The target is the probable septum site-determining protein MinC from Dethiosulfovibrio.

Target sequence: MLQEKANEDMVILKGQGSLLRLLLSVDGPLEIVLSQARKALEKASSMIGDIGIVLETDSRRLDGISIVRILEDLIWPMSLNVKYWKSEDRESLLLLRRSGFSLEDDTSSGENICTGEPLVVDRSLRSGQKVVHDGDVLILGSVHDGSEVLASGNICVFGKLQGLAHAGSQGDDRRFIAVDSFMARQVRIGCRVSNEMAQSEQHWWGRPVIISIERGSFLVTERK

Starting minibinder: MRSSEEELIALFRLFYNASRRLLRSADRAGVSPEKQEKVKRALRDAFSELRRALEELEEEEDR

Structure prediction before any mutation:
């Protein structure tokens, strides 16, 4: 169960969906804000784990030194899994983007569920239909032969999976695919493609399974 | 800011991401906690040296 964390003066820590938002206030020297952030994260250590973080730097002007200080003094010591950065300062956003950091994209929010939020599809996908989402995808229905689901995150299918499912579509091998009835000839996770799962006589064919990558190989676990 | 600063920042990002992956892989492979801590410390030391290099670049620009 995610808890909304009590704030320190300069730091707000708030759960949102599958992500944890960490706001570093512009009010105060960066050094002090980072120290308060470490203390807040230590108090919430049972929540942190490998949860995805949206790191918000408010309107603070970031330069190379300040970005590296955030990496060295906060992200590294707390082992944070920072998925996205968010800044209200335009020049800071440009520097982050040019330096290869992922940013929370407001344009995607206008046409899709917010970046990092699960996309819920409350129907089956028919032949010729394709869902592409930057985040987790939940299908409340079946993925029929000839249909496709691509998610940068995890994929859950509450029905039959006969079509193509690609979790971790940007190369993230840590993602999984969970299905109620596994009937797909091929699945993809990260950069991995499974042809061995096309065997129709596997004992988990038609069964509820979770598919993941373990030690570089596909692992199929039957759900109960 | 210019391509050298942006490139150095990108290297810090890649260094952290690679280090994080390395440490998690070592843990899954059963590398001893002692050896993991040694590697973690060495990686942190290297990170700090790269930070100092960036600070030196900014000092030169201010001249």
């Amino acid at each position: 169960m995610l808890q909304e964390k009590a704030n320190e003066d300069m730091v707000i820590l708030k759960g949102q969906g599958s992500l944890l938002r960490l706001l570093l206030s512009v009010d105060g020297p960066l050094e002090i804000v980072l120290s308060q952030a470490r203390k807040a994260l230590e108090k919430a250590s049972s929540m942190i784990g490998d949860i995805g973080i949206v790191l918000e730097t408010d309107s603070r002007r970031l330069d190379g030194i300040s970005i590296v200080r955030i990496l060295e003094d906060l992200i590294w010591p707390m082992s944070l899994n920072v998925k996205y950065w968010k800044s209200e300062d335009r020049e800071s956003l440009l520097l982050l983007r040019r330096s290869g950091f992922s940013l929370e994209d407001d344009t995607s929010s206008g046409e899709n569920i917010c970046t990092g939020e699960p996309l819920v599809v409350d129907r089956s996908l028919r032949s010729g239909q394709k869902v592409v989402h930057d985040g987790d995808v939940l299908i409340l229905g079946s993925v029929h032969d000839g249909s496709e689901v691509l998610a940068s995150g995890n994929i859950c299918v509450f029905g039959k999976l006969q079509g193509l499912a690609h979790a971790g579509s940007q190369g993230d091998d840590r993602r999984f695919i969970a299905v109620d009835s596994f009937m797909a000839r091929q699945v993809r996770i990260g950069c991995r493609v499974s042809n061995e799962m096309a065997q129709s006589e596997q004992h988990w064919w038609g069964r509820p399974v979770i598919i993941s990558i373990e030690r570089g190989s596909f692992l199929v676990t039957e759900r109960k | 800011m210019r391509s050298s600063e942006e490139e150095l920042i990108a290297l810090f990002r890649l260094f952290y991401n690679a280090s994080r992956r390395l440490l998690r892989s070592a843990d899954r492979a059963g590398v001893s906690p002692e050896k993991q801590e040694k590697v973690k410390r060495a990686l942190r030391d290297a990170f700090s040296e790269l930070r100092r290099a960036l600070e030196e670049l900014e000092e030169e620009e201010d001249r």

All structures and effects on binding described here were predicted by computer, not measured at the bench.

## Candidate 1

We began with three swaps in the binder: S4L and A18S in helix 1, and A46M in helix 2. The starting design had no reliable placement on the target, so the old residues had no contacts to assign.

The trio was predicted to improve binding and became the parent sequence. L4 grazed target E214 and R215, S18 hydrogen-bonded to target D136 and N154 beside F176, and M46 packed against target A178 and I210. Matching polar and nonpolar partners plausibly helped settle the binder.

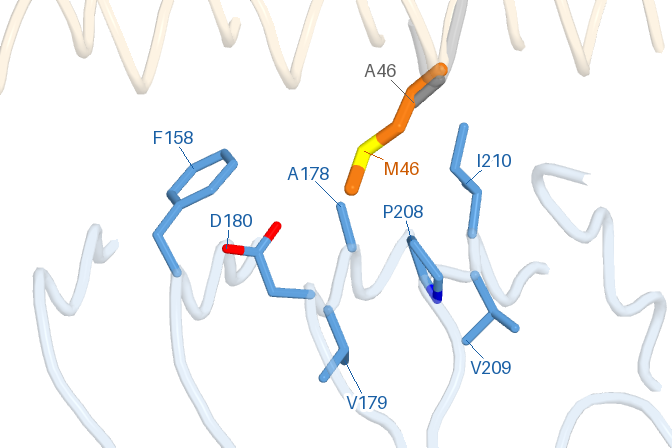
A46M near target F158, A178 and I210, with the old binder laid onto the new pose (old side chain gray, new orange, target residues blue). Only one of the repeated predictions is pictured each time, with dashes for its possible hydrogen bonds; the description keeps to bonds found in a majority of the models.

## Candidate 2

Next came N17A, A26L and K35L. N17 had no stable partner, A26 rested on target V120, and K35 formed a salt bridge with target D122.

These swaps were predicted to impair binding. The binder shifted, and none of the new side chains held a contact. Losing the salt bridge or crowding the alanine's position could have been responsible.

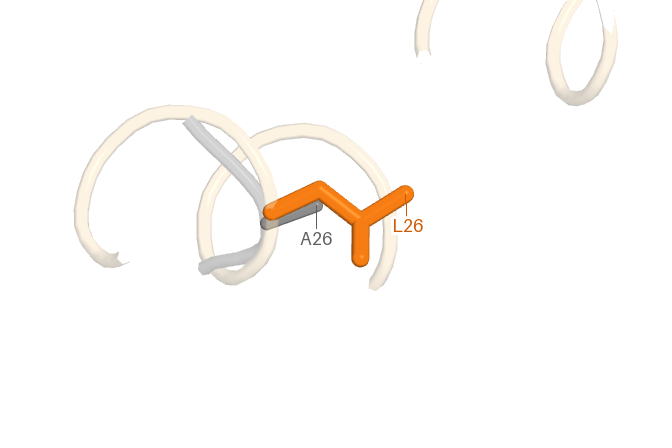
A26L, with the old binder laid onto the new pose and no target residue near enough to draw.

## Candidate 3

S25T added a methyl group to a serine lying against target loop residue P118.

That alone was predicted to impair binding. T25 made no lasting contact, and the salt bridge from binder R28 to target E117 disappeared. A branched side chain may have fitted poorly beside this loop.

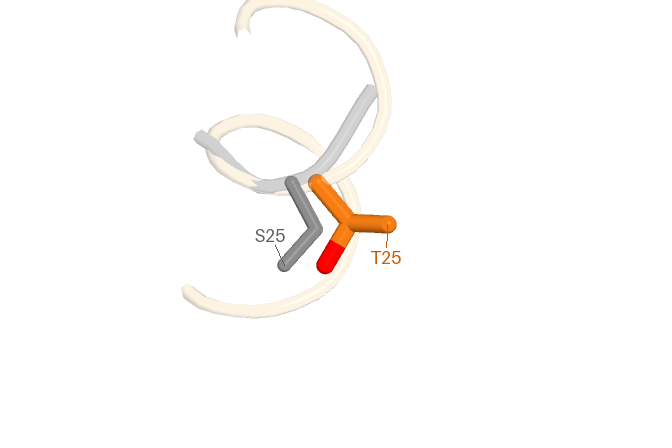
S25T, with the old binder overlaid on the new pose and no target residue within drawing range.

## Candidate 4

This candidate combined A10T, S18N and D45E. A10 touched target S99, S18 hydrogen-bonded to target D136 and N154, and D45 lay against target R223.

The prediction was impaired binding, with a shifted pose. T10 gained a hydrogen bond to the target backbone at S99, but N18 and E45 lost their partners. Perhaps the longer side chains no longer fitted where the shorter ones had.

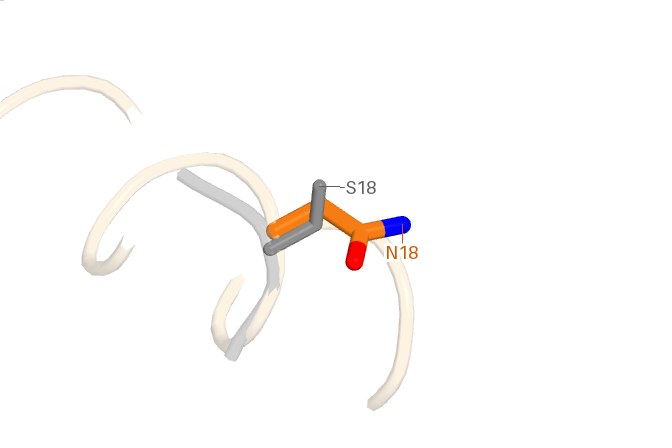
S18N, with the old binder laid onto the new pose and no target residue close enough to show.

## Candidate 5

A10G removed the methyl group that touched target S99.

Predicted binding was essentially unchanged, and the parent sequence stayed. G10 only brushed S99, suggesting that the methyl contributed little.

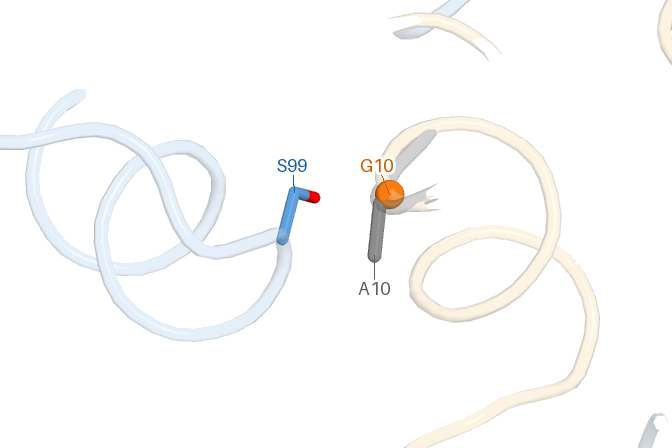
A10G beside target S99.

## Candidate 6

Here the swaps were E7K, R13M and R21F. E7 hydrogen-bonded to the target backbone at R215, despite the like charge of target E214 nearby. R13 bonded to the target backbone at S99 and G100, and R21 leaned on target P118.

Together they were predicted to impair binding severely, leaving no trustworthy pose. Methionine could not replace arginine's backbone bonds, and lysine may have been repelled by target R215, but neither effect was isolated.

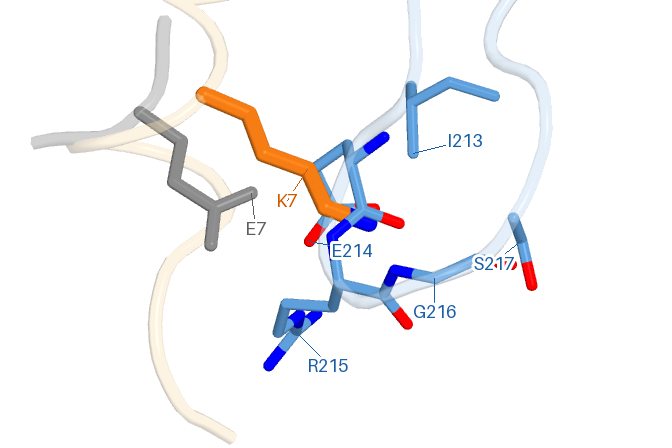
E7K near target E214 and R215, with the variant laid onto the earlier design's pose.

## Candidate 7

E7N came with F15E and E49A. E7 sat against target E214 and R215, F15 against target F176 and I210, and E49 against target E222 and R223.

Binding was predicted to be greatly impaired, and the binder could not be placed reliably. Forcing a charge onto the hydrophobic patch under F15 was one likely cause, though the other swaps may have contributed.

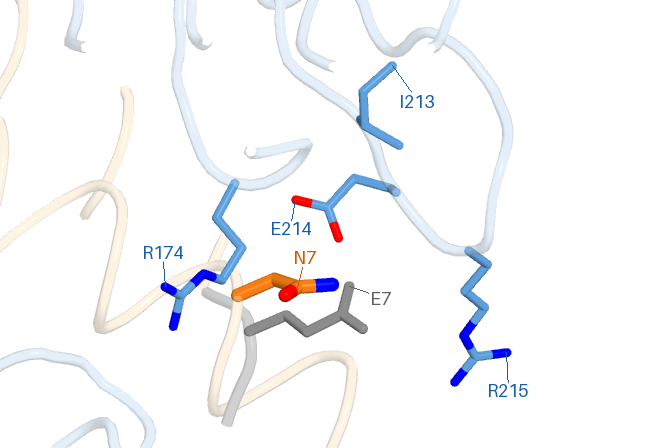
E7N near target E214 and R215.

## Candidate 8

N17D changed a residue without a steady partner, while M46A shortened the side chain covering target A178 and I210.

The pair was predicted to impair binding. Neither new residue held a contact, and binder E7 lost its packing on target E214 and R215. Alanine was probably too short to reach the nonpolar strand surface.

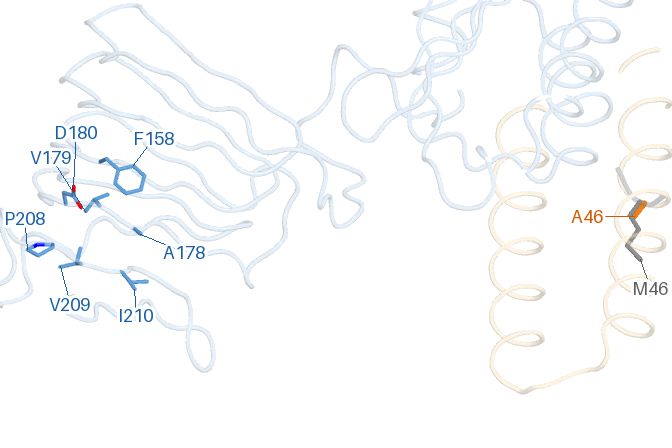
M46A opposite target F158, A178 and I210.

## Candidate 9

F12Y added a hydroxyl to the ring that packed against V68 and L71 on a target helix.

This single swap was predicted to impair binding drastically, and no dependable pose remained. The greasy site probably offered the hydroxyl neither room nor a hydrogen-bond partner.

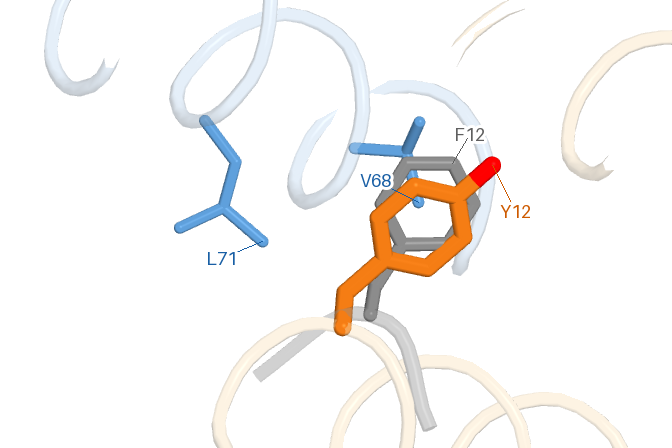
F12Y near target V68 and L71, with the variant laid onto the earlier design's pose.

## Candidate 10

We then came to R2L, L14E and D62R. R2 hydrogen-bonded to the target backbone at R98, L14 lay against target N154, R175 and F176, and D62 had no regular contact.

The combination was predicted to improve binding and became the parent sequence. L2 packed on R98, while R62 stayed free. E14 hydrogen-bonded to N154 and formed a salt bridge with R175, although it approached the negative target D136. A polar tip seemed to suit this partly polar site, but the credit could not be divided.

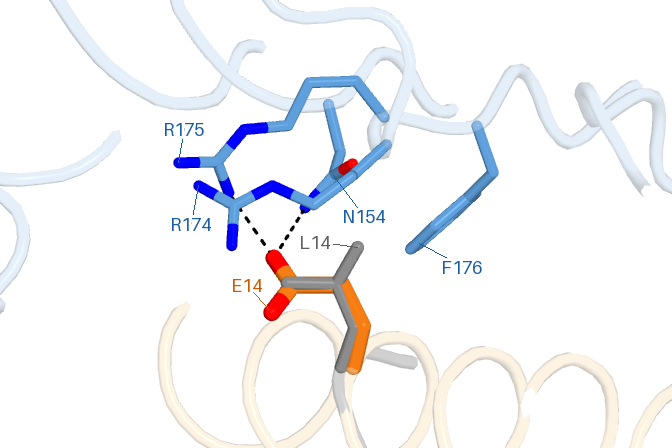
L14E among target N154, R175 and F176.

## Candidate 11

E14Q neutralized the glutamate that paired with target R175 and sat near target D136.

Binding was predicted to stay about level, so E14 remained. Q14 hydrogen-bonded to target N154, R175 and the backbone of R174. Those bonds, and relief from repulsion, may have offset the lost salt bridge.

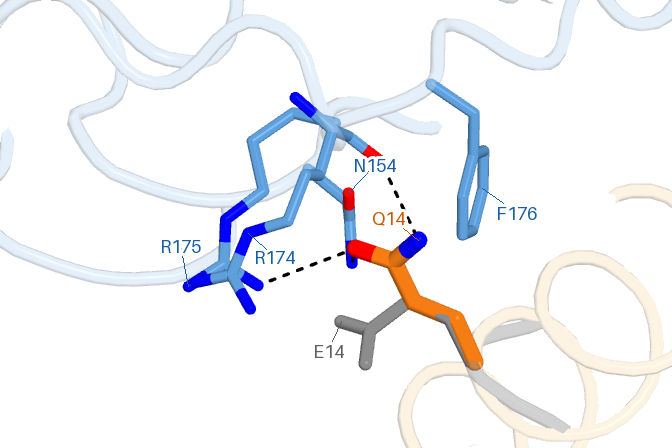
E14Q among target N154, R174, R175 and F176.

## Candidate 12

E6M replaced a glutamate that packed on target R98 and formed a salt bridge with it.

Impaired binding was the prediction. M6 touched target L95 and R98, but the salt bridge was gone, as was a backbone hydrogen bond from binder M1 to R98. The added nonpolar contact apparently did not repay those losses.

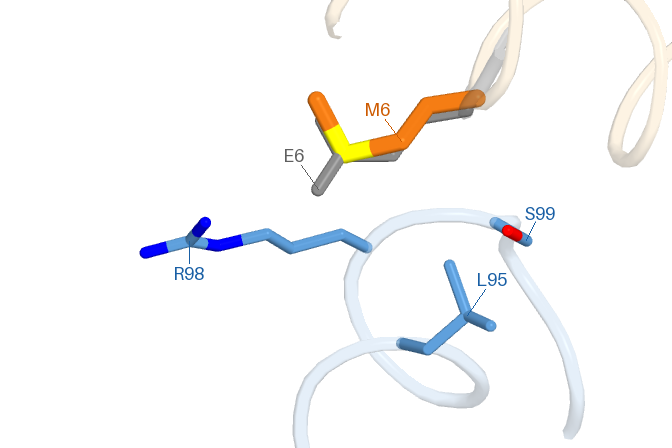
E6M near target L95, R98 and S99.

## Candidate 13

I9L and F15I reshaped two hydrophobic residues in helix 1. I9 contacted target G64, L95, S99 and F101, and F15 covered target F176 and I210.

They were predicted to improve binding, and both entered the parent sequence. L9 now reached target I67, while I15 kept the same partners without an aromatic ring. A better fit was plausible, though the contacts did not single out either swap.

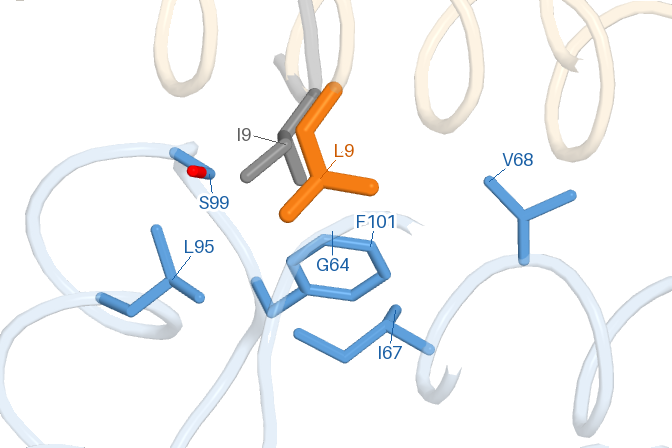
I9L among target G64, I67, L95, S99 and F101.

## Candidate 14

This candidate carried S18K, R21N and D45W. S18 hydrogen-bonded to target D136, R21 formed a salt bridge with D136 and packed on target P118, and D45 touched target K224.

The set was predicted to impair binding sharply. None of the replacements kept a contact. Giving up both links to D136 probably hurt, and the bulky lysine and tryptophan may also have disturbed the fit.

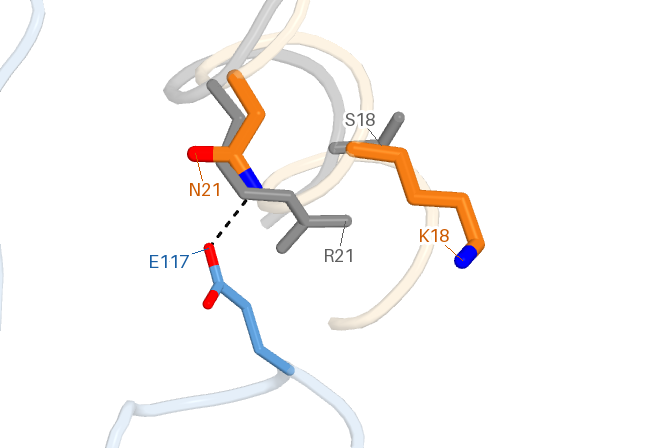
S18K and R21N with target E117, the old binder laid onto the new pose.

## Candidate 15

Y16F removed the hydroxyl from a tyrosine that packed on target L71, I75 and W76 and hydrogen-bonded to the target backbone at L80.

The swap was predicted to improve binding and was carried forward. F16 kept the hydrophobic contacts, and binder R20 settled against W76. The hydrogen bond may have been worth less than the cost of taking the hydroxyl out of water.

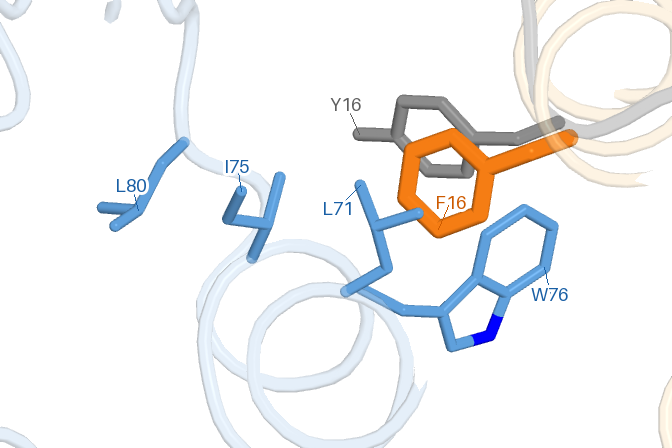
Y16F against target L71, I75, W76 and L80.

## Candidate 16

R20Q was joined by E49T and A53R. R20 touched target W76 and bonded to the target backbone at L80, E49 lay against target E222 and R223, and A53 had no steady partner.

These swaps were predicted to improve binding, and all were kept. Q20 preserved the arginine's contacts, T49 packed on R223, and R53 formed a salt bridge with target E214. That charge pair was a plausible contributor, though it was never tested alone.

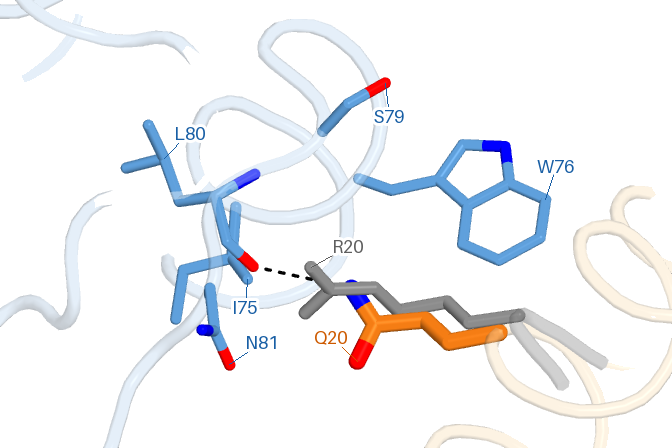
R20Q near target W76 and L80.

## What the target wants

Candidate 16 was the best design overall, with a confidently modelled interface and far better predicted binding than the start.

Final sequence: MLSLEEELLALFREIFNSSQRLLRSADRAGVSPEKQEKVKRALRDMFSTLRRRLEELEEEERR

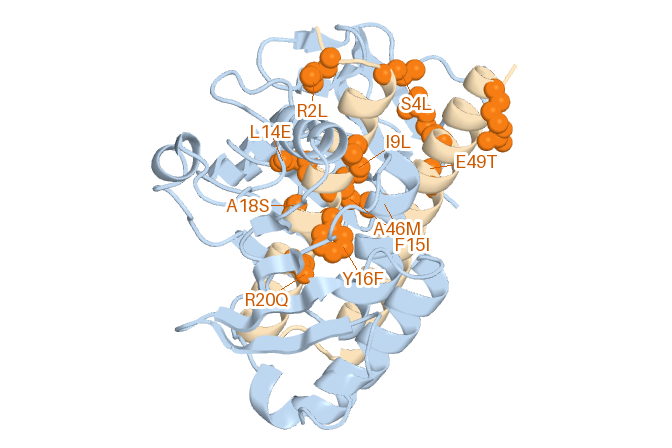
The whole final complex, with the target pale blue, the binder pale orange and side chains that differ from the start as orange spheres.

The predictions favored nonpolar side chains on two target surfaces. On the helical one, binder L9 met target I67 and L95, while binder F12 and F16 covered target V68, L71, I75 and W76. Phenylalanine beat tyrosine at both 12 and 16, the clearest lesson from single swaps. On the strands, binder I15 and M46 covered target F176, A178 and I210.

Around these patches, the favored designs matched polar partners. Binder E6 paired with target R98, binder E7 with target R215, binder R21 with target D136, and binder R53 with target E214. Binder R13 bonded to the target backbone, and small serines sat at binder positions 18 and 25. Position 14 accepted glutamate or glutamine, and position 10 alanine or glycine.

The predictions argued against a hydroxyl on either ring, methionine in place of E6, and threonine at 25. Less certainly, since these swaps came in groups, they discouraged a charge at 15, a larger residue at 18, shortening M46, and replacing E7, R13 or R21.